# Shaping a nanobody to a cold-shock domain

A tryptophan lies exposed on a beta strand of this target, with two phenylalanines on neighboring strands and charged loops around them. The protein is a cold-shock domain (CSD) protein from a marine sediment metagenome, and the binder is a nanobody, numbered sequentially along its chain. All structures and binding effects here are computed, not measured, and may be mistaken.

Target sequence: MTELDNDRTGQILWFDPRKGIGFIGRDNGEKDLFVHWSNIDMDGFKTLKPGQIVSFDLGENHRGVQAVQVKIIKDVEDSEDEESKE

Starting nanobody: EVQLVESGGGLVQPGGSLRLSCTTSTSISDLTPRGWYRQAPGKQRELVASILDETMIYYADSMKGRFTISRDNARNTVFLEMNNLTTEDTAVYYCNAAYIYDDDDYDRYWGQGTQVTVSS

Structure prediction before any mutation:
Amino acid sequence: MTELDNDRTGQILWFDPRKGIGFIGRDNGEKDLFVHWSNIDMDGFKTLKPGQIVSFDLGENHRGVQAVQVKIIKDVEDSEDEESKE
Amino acid sequence: EVQLVESGGGLVQPGGSLRLSCTTSTSISDLTPRGWYRQAPGKQRELVASILDETMIYYADSMKGRFTISRDNARNTVFLEMNNLTTEDTAVYYCNAAYIYDDDDYDRYWGQGTQVTVSS
């Protein structure tokens, strides 16, 4: 039984929505992880913002390991929880 | 060999200001610093500010209004002006750069970091 692994989460360092590429920073000492828009698991236009916390699986491309099945688990808008919606 | 050189860190009192710089060690014009990140001991590295180009600038919410990121593309340099510093801003500040050959072929670089210490 595997619980959520810290090796499978990271923070978006930057993402260029025009090129559809970016990098995920990891605190486990591993190299920054490449992410391509086609591997982002979301509806609509697939994009990311710097500072988002994501989960992912590890996959491979010609350079080695990349992120696949990338999901946002903490949005940057969460820091605006004080703002009233009412 | 490509190196990123951060400078401008140091010891400052609360309420003080610092200006950080990050410059590549190479004249390769395609290698552009992307932003600033910081890490306090025992904590995760966090975004401070990111700049893709002059039209796409992002700040972490806690830095908005206090910090300003800018870029001088002619000198391959990214700046971070930090104002109204507090002890919570104490961290090592890192810059990051990337060179993208195409959509799946890239190089990425981090600097060694520059220490910012805010202490009374």

That tryptophan is the target's Trp14, and the phenylalanines are Phe23 and Phe34. The nanobody meets this face with its three binding loops, CDR1 to CDR3, and part of its framework. Each round makes substitutions in the current lead, the best design so far, and is compared against it. Substituted residues always belong to the nanobody, and the partners they touch belong to the target.

Round 1. What does Arg34→Ser/Asp105→Phe/Tyr106→Met do? In CDR1, Arg34 rests against the target's Trp14. In CDR3, Asp105 forms a salt bridge with Arg63, while Tyr106 touches Phe23, Phe34 and Arg63. Prediction: the trio is computed to be unfavorable, so the starting design stays. The variant cannot be placed reliably on the target. Disturbing a charge pair and two packing contacts together may be too much.

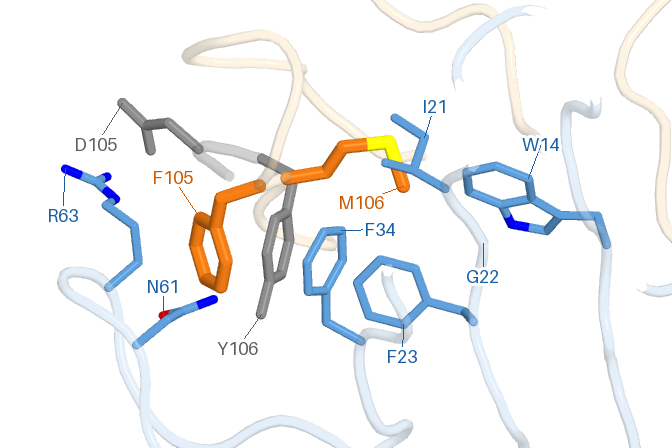
Tyr106→Met and Asp105→Phe near the target's Phe23, Phe34 and Arg63, with old side chains gray, new ones orange and target residues blue. Each close-up shows one of several predicted models, with close polar atoms joined by dashes; some don't hold up in repeat predictions, and the text doesn't count them.

Round 2. How about Tyr58→His/Asp104→Leu? Tyr58 in CDR2 leans on the target's Pro50, and Asp104 in CDR3 only grazes Phe34, His62 and Arg63. Prediction: this pair is computed to be unfavorable and is dropped. No dependable binding position emerges. Histidine's smaller, more polar ring might cover proline less well, but the leucine could equally be responsible.

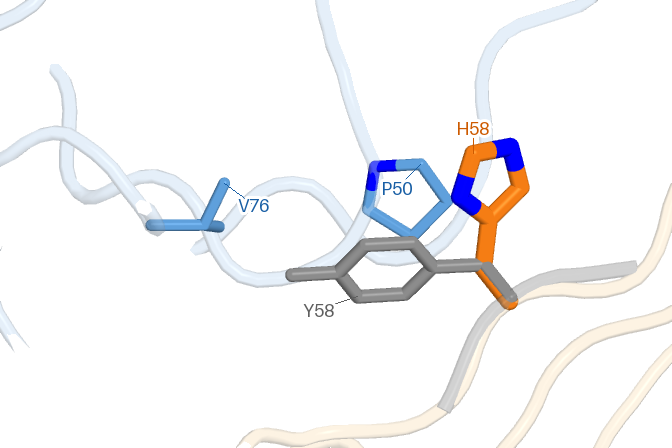
Tyr58→His, overlaid on the earlier pose, near the target's Pro50 and Val76.

Round 3. What happens with Asp103→Phe/Asp105→Thr in CDR3? Asp103 brushes the target's Ile21 and Phe34, while Asp105 pairs with Arg63. Prediction: the computed effect is unfavorable, and the lead is unchanged. The complex is too uncertain to show where the new ring goes. Removing two negative charges plausibly reduces the loop's attraction to Arg63.

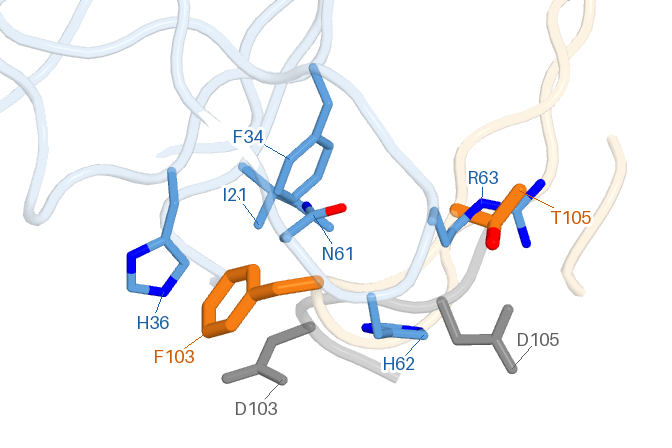
Asp103→Phe/Asp105→Thr, overlaid on the earlier pose, near the target's Ile21, Phe34 and Arg63.

Round 4. How does Asp105→Glu/Tyr106→Thr/Asp107→Trp fare? The first two positions both contact the target's Arg63, and Tyr106 also lies on Phe23 and Phe34. Asp107 has no lasting partner. Prediction: unfavorable, by computation, so the set is discarded. With the binding geometry unresolved, one can only suspect that resizing three consecutive side chains upsets the shape of CDR3.

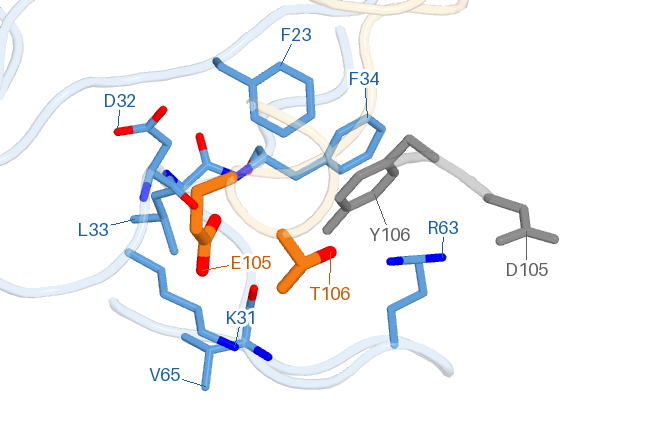
Tyr106→Thr and Asp105→Glu, overlaid on the earlier pose, near the target's Phe23, Phe34 and Arg63.

Round 5. What about Ser50→Gln/Asp105→Glu? Ser50 in CDR2 sits against the target's Pro50, and Asp105 supplies the salt bridge to Arg63. Prediction: the pair is computed to be unfavorable and is left behind, again without a trustworthy placement. Glutamate keeps the charge, so length may matter there, or glutamine may crowd the proline. Every round that changed Asp105 also changed something else, leaving its role unsettled.

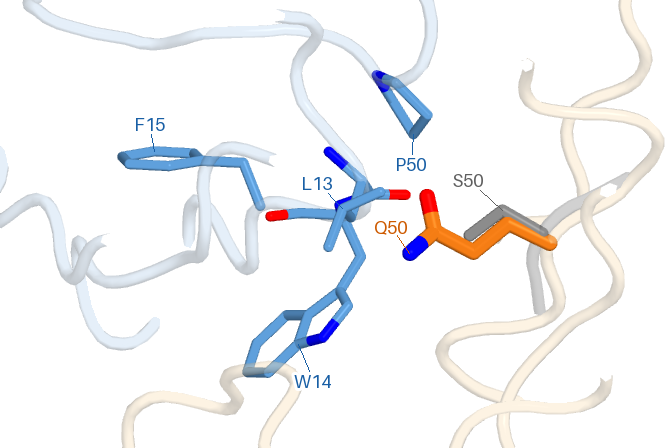
Ser50→Gln, overlaid on the earlier pose, near the target's Trp14, Phe15 and Pro50.

Round 6. What comes of Asp104→Trp/Arg108→Ser in CDR3? Asp104 has only glancing contacts, whereas Arg108 lies against the target's Phe23 and Asp32. Prediction: the change is computed to be favorable and becomes the current lead. Trp104 settles against His36, and Ser108 keeps both of arginine's partners while adding a hydrogen bond to Asp32. The broad ring and the short hydroxyl side chain apparently make up for lost contacts, including Asp105's salt bridge to Arg63.

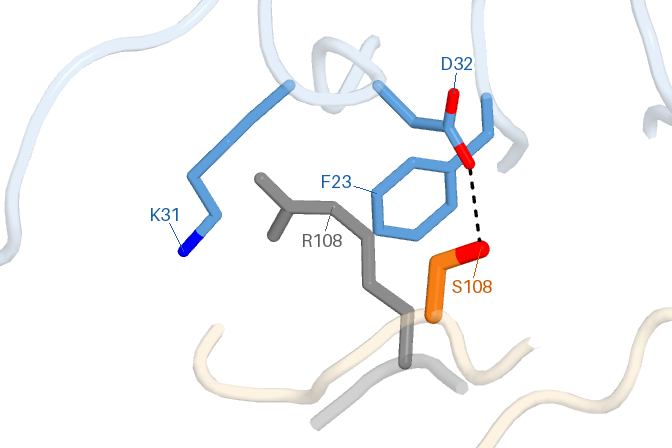
Arg108→Ser beside the target's Phe23, Lys31 and Asp32.

Round 7. What does Thr32→Tyr/Pro33→Met do in CDR1? Neither old residue has a consistent contact with the target. Prediction: computed to be favorable, both are carried forward. Tyr32 lies against the target's Trp14, Asp16, Lys19 and Ile21 and hydrogen bonds to Asp16, while Met33 also covers Trp14. The nanobody shifts: its Asp53 gains a salt bridge to Lys19, and its Arg34, Tyr58 and Trp104 leave Trp14, Pro50 and His36, respectively. The gain probably comes from burying more of the target's exposed tryptophan.

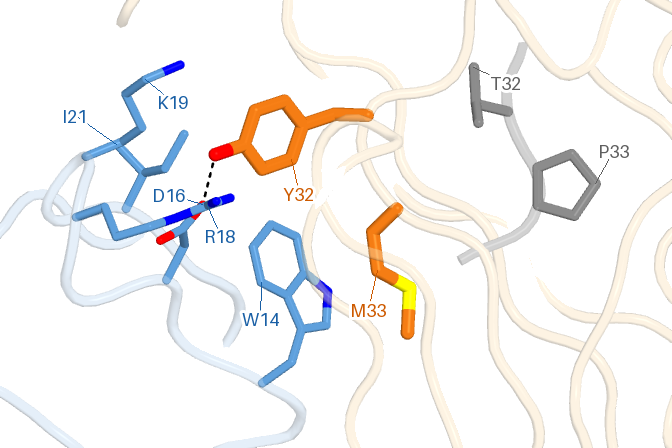
Thr32→Tyr/Pro33→Met, with the old binder overlaid on the new pose, near the target's Trp14, Asp16, Lys19 and Ile21.

Round 8. How does Asp53→Glu/Ala98→Met turn out? Asp53 in CDR2 pairs with the target's Lys19, and Ala98 in CDR3 nestles against Trp14 and Phe23. Prediction: the pair is computed to be strongly unfavorable, and the lead stands. No credible docking arrangement appears. Methionine may not fit where a single methyl group meets two rings, though the longer acid at position 53 could contribute.

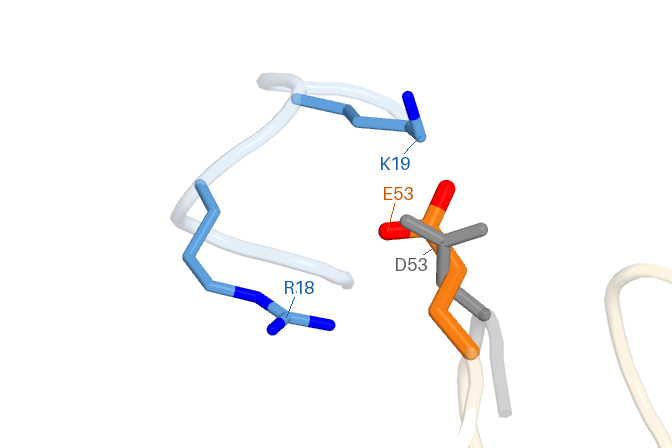
Asp53→Glu near the target's Arg18 and Lys19.

Round 9. What follows from Tyr32→Phe/Asp107→Val? Tyr32 sits among the target's Trp14, Lys19 and Ile21, with a hydrogen bond to Asp16. Asp107 only skims Phe23. Prediction: the computed result is strongly unfavorable, so neither is kept. The nanobody's position becomes uncertain. Phenylalanine lacks the hydroxyl that can bond to Asp16, a tempting explanation, but CDR3 loses a charge in the same step.

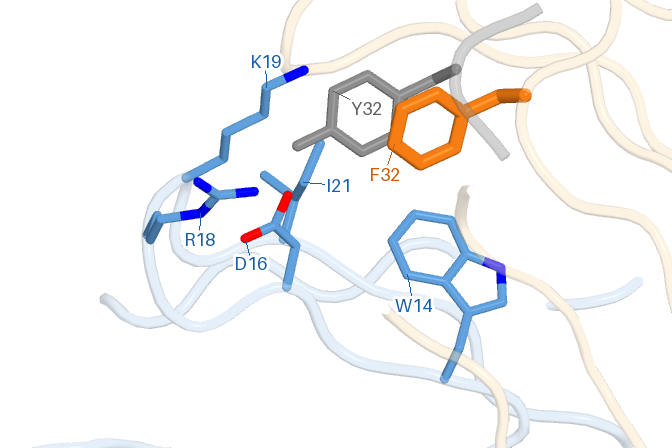
Tyr32→Phe near the target's Trp14, Asp16, Lys19 and Ile21.

Round 10. What about Asp53→Arg/Ile100→Val/Asp103→Glu? Asp53 pairs with the target's Lys19. In CDR3, Ile100 touches Trp14, Ile21 and Phe23, and the backbone of Asp103 hydrogen bonds to Gln66. Prediction: together they are computed to be favorable, giving a new lead. Arg53 forms a salt bridge with Asp16 and rests on Lys19, despite the like charge of nearby Arg18. Val100 contacts Ile21 and Phe34, while Glu103 reaches Phe34 and hydrogen bonds to His36. The target's mixed charges seem to offer position 53 a partner of either sign, and glutamate's extra reach may help CDR3.

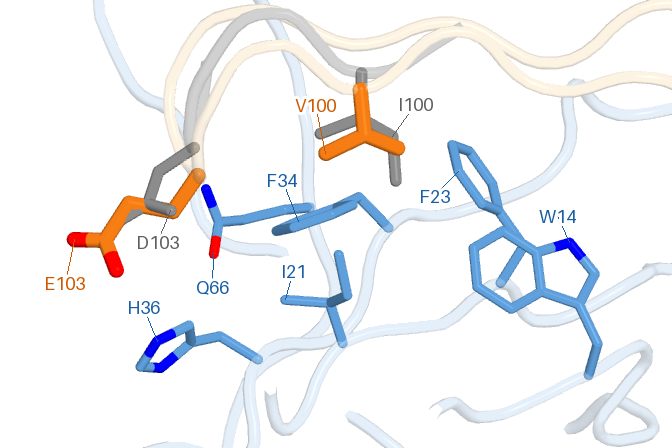
Ile100→Val and Asp103→Glu near the target's Ile21, Phe34, His36 and Gln66.

Round 11. What happens with Tyr106→Met/Asp107→Thr/Ser108→Arg? Tyr106 covers the target's Phe23 and Phe34, Asp107 now has a salt bridge to Lys31, and Ser108 hydrogen bonds to Asp32. Prediction: this combination is computed to be strongly unfavorable and is set aside. The complex has no well-defined arrangement. Threonine cannot form the salt bridge, and arginine may no longer fit where serine sits, but the three effects cannot be separated.

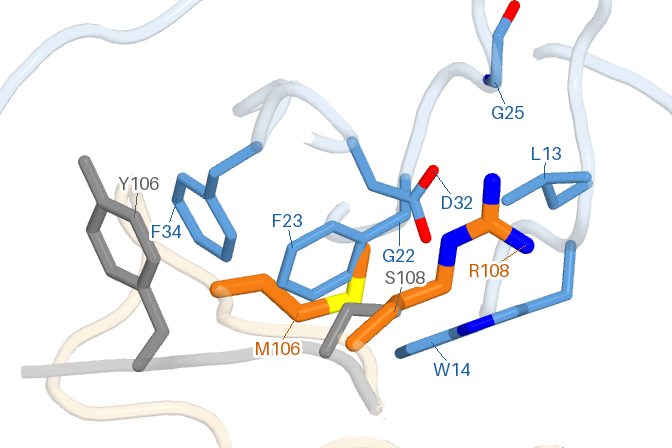
Tyr106→Met and Ser108→Arg, overlaid on the earlier pose, near the target's Phe23, Asp32 and Phe34.

Round 12. How does Arg34→Met/Asp102→Ser fare? Arg34 no longer has a regular partner, and Asp102 in CDR3 just brushes the target's Arg63. Prediction: a large unfavorable effect is computed, and the lead is retained. Neither new residue holds a contact, and the nanobody's Trp104 loses its packing on Asn61 and its backbone hydrogen bond to Arg63. The old residues' own contacts do not explain such a drop; one or both may help hold CDR3 in shape.

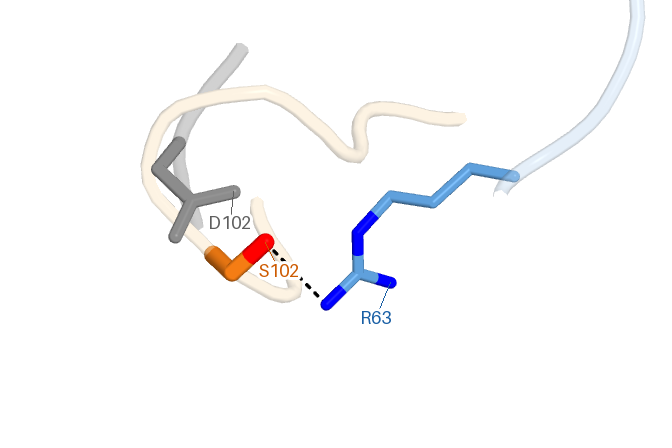
Asp102→Ser near the target's Arg63.

Round 13. What does Met56→Glu/Tyr106→Asn bring? Met56 in CDR2 leans on the target's Arg18, and Tyr106 lies on Phe23 and Phe34. Prediction: the pair is computed to be favorable and takes over as the lead. Glu56 makes a salt bridge with Arg18, and Asn106 still touches both phenylalanines. The nanobody's Glu103 gains a hydrogen bond to Gln66, and its Trp104 adds Gly64 and Val65 while giving up a backbone bond to Arg63. The charge pairing likely helps, and the smaller residue at 106 may let CDR3 settle closer.

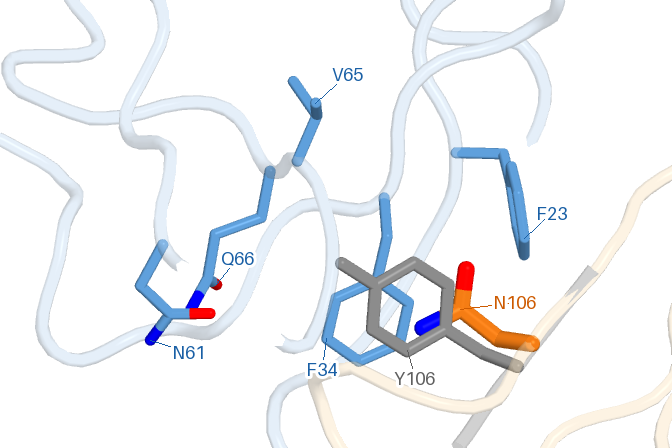
Tyr106→Asn near the target's Phe23, Phe34, Val65 and Gln66.

Round 14. What is the effect of Leu31→Phe/Asp102→Ser? Leu31 in CDR1 has no persistent contact, while Asp102 now forms a salt bridge with the target's Arg63. Prediction: the change is computed to be roughly neutral, and the lead stays. Phe31 finds no partner, Ser102 only grazes Phe34 and Arg63, and the nanobody's Arg53 slips off Lys19. The salt bridge looks dispensable here, unless phenylalanine compensates indirectly.

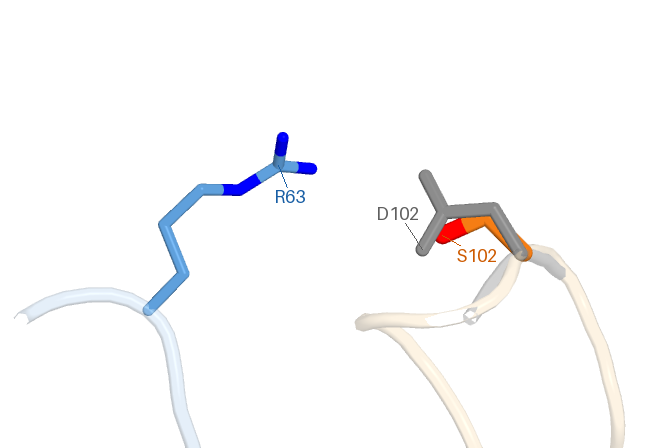
Asp102→Ser beside the target's Arg63.

Round 15. What about Tyr99→Arg/Asp102→Ser/Asn106→Tyr, all in CDR3? Tyr99 lacks a stable partner, Asp102 pairs with the target's Arg63, and Asn106 touches Phe23 and Phe34. Prediction: strongly unfavorable in the computation, the set is not adopted. Arg99 and Ser102 hold no contacts. Tyr106 hydrogen bonds to Asn61 and Arg63, and the nanobody's Asp105 and Asp107 both pair with Arg63. However, its Val100 and Glu103 leave Phe34, and Glu103 loses Gln66. The new polar contacts apparently cannot offset that disruption.

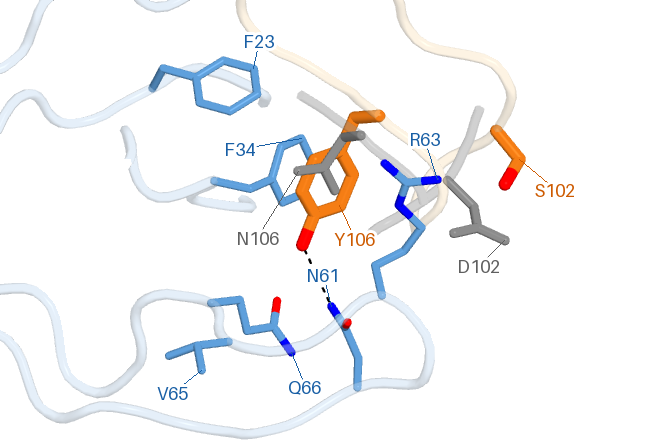
Asn106→Tyr and Asp102→Ser near the target's Phe23, Phe34, Asn61 and Arg63.

Round 16. How does Asp102→Ser/Asn106→Tyr do with Tyr99 left in place? Asp102 bridges to the target's Arg63, and Asn106 meets Phe23 and Phe34. Prediction: this too is computed to be strongly unfavorable and is dropped, so the loss does not require Arg99. Tyr106 keeps both phenylalanines, but Ser102 has no partner, the nanobody's Glu103 again loses Phe34 and Gln66, and its Trp104 leaves Gly64. Since Ser102 was tolerated in round 14, tyrosine's bulk is the likelier cause, although it is never tested alone.

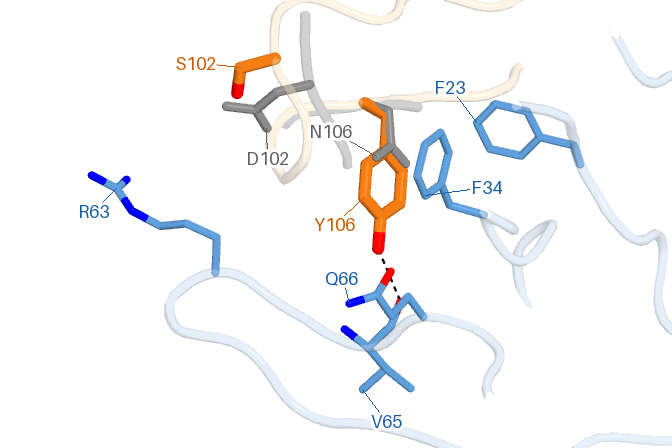
Asn106→Tyr/Asp102→Ser near the target's Phe23, Phe34, Arg63 and Gln66.

The best design is the lead from round 13, which is predicted to be far better than the start and has a confidently modelled interface. It carries Thr32→Tyr/Pro33→Met/Asp53→Arg/Met56→Glu/Ile100→Val/Asp103→Glu/Asp104→Trp/Tyr106→Asn/Arg108→Ser.

Final nanobody: EVQLVESGGGLVQPGGSLRLSCTTSTSISDLYMRGWYRQAPGKQRELVASILRETEIYYADSMKGRFTISRDNARNTVFLEMNNLTTEDTAVYYCNAAYVYDEWDNDSYWGQGTQVTVSS

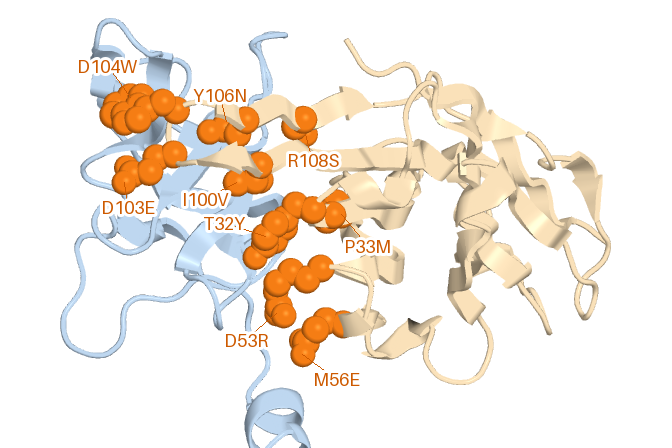
The whole final complex, with the target pale blue, the nanobody pale orange and side chains that differ from the start as orange spheres.

So what does this target want? The predictions favor covering its aromatic strands with side chains of well-matched size, though every substitution was judged in combination. Around the target's Trp14, they favor tyrosine at nanobody position 32, which also bonds to Asp16, along with Met33, Leu52 and a small Ala98. Over the target's Phe23 and Phe34, they favor the compact Val100, Asn106 and Ser108, with Glu103 reaching Gln66 and the large Trp104 spread along Asn61 to Gln66. The framework's Tyr37 and Trp110 hold the target's Leu13 in both the starting and final models.

At the rim, the predictions favor complementary charges: the nanobody's Arg53 with Asp16, Glu56 with Arg18, Asp107 with Lys31 and, less decisively, Asp102 with Arg63. They lean against added bulk at nanobody positions 98, 106 and 108, against removing the hydroxyl of Tyr32 or the charge of Asp107, and against assuming that Arg34 is free to change just because it no longer touches the target.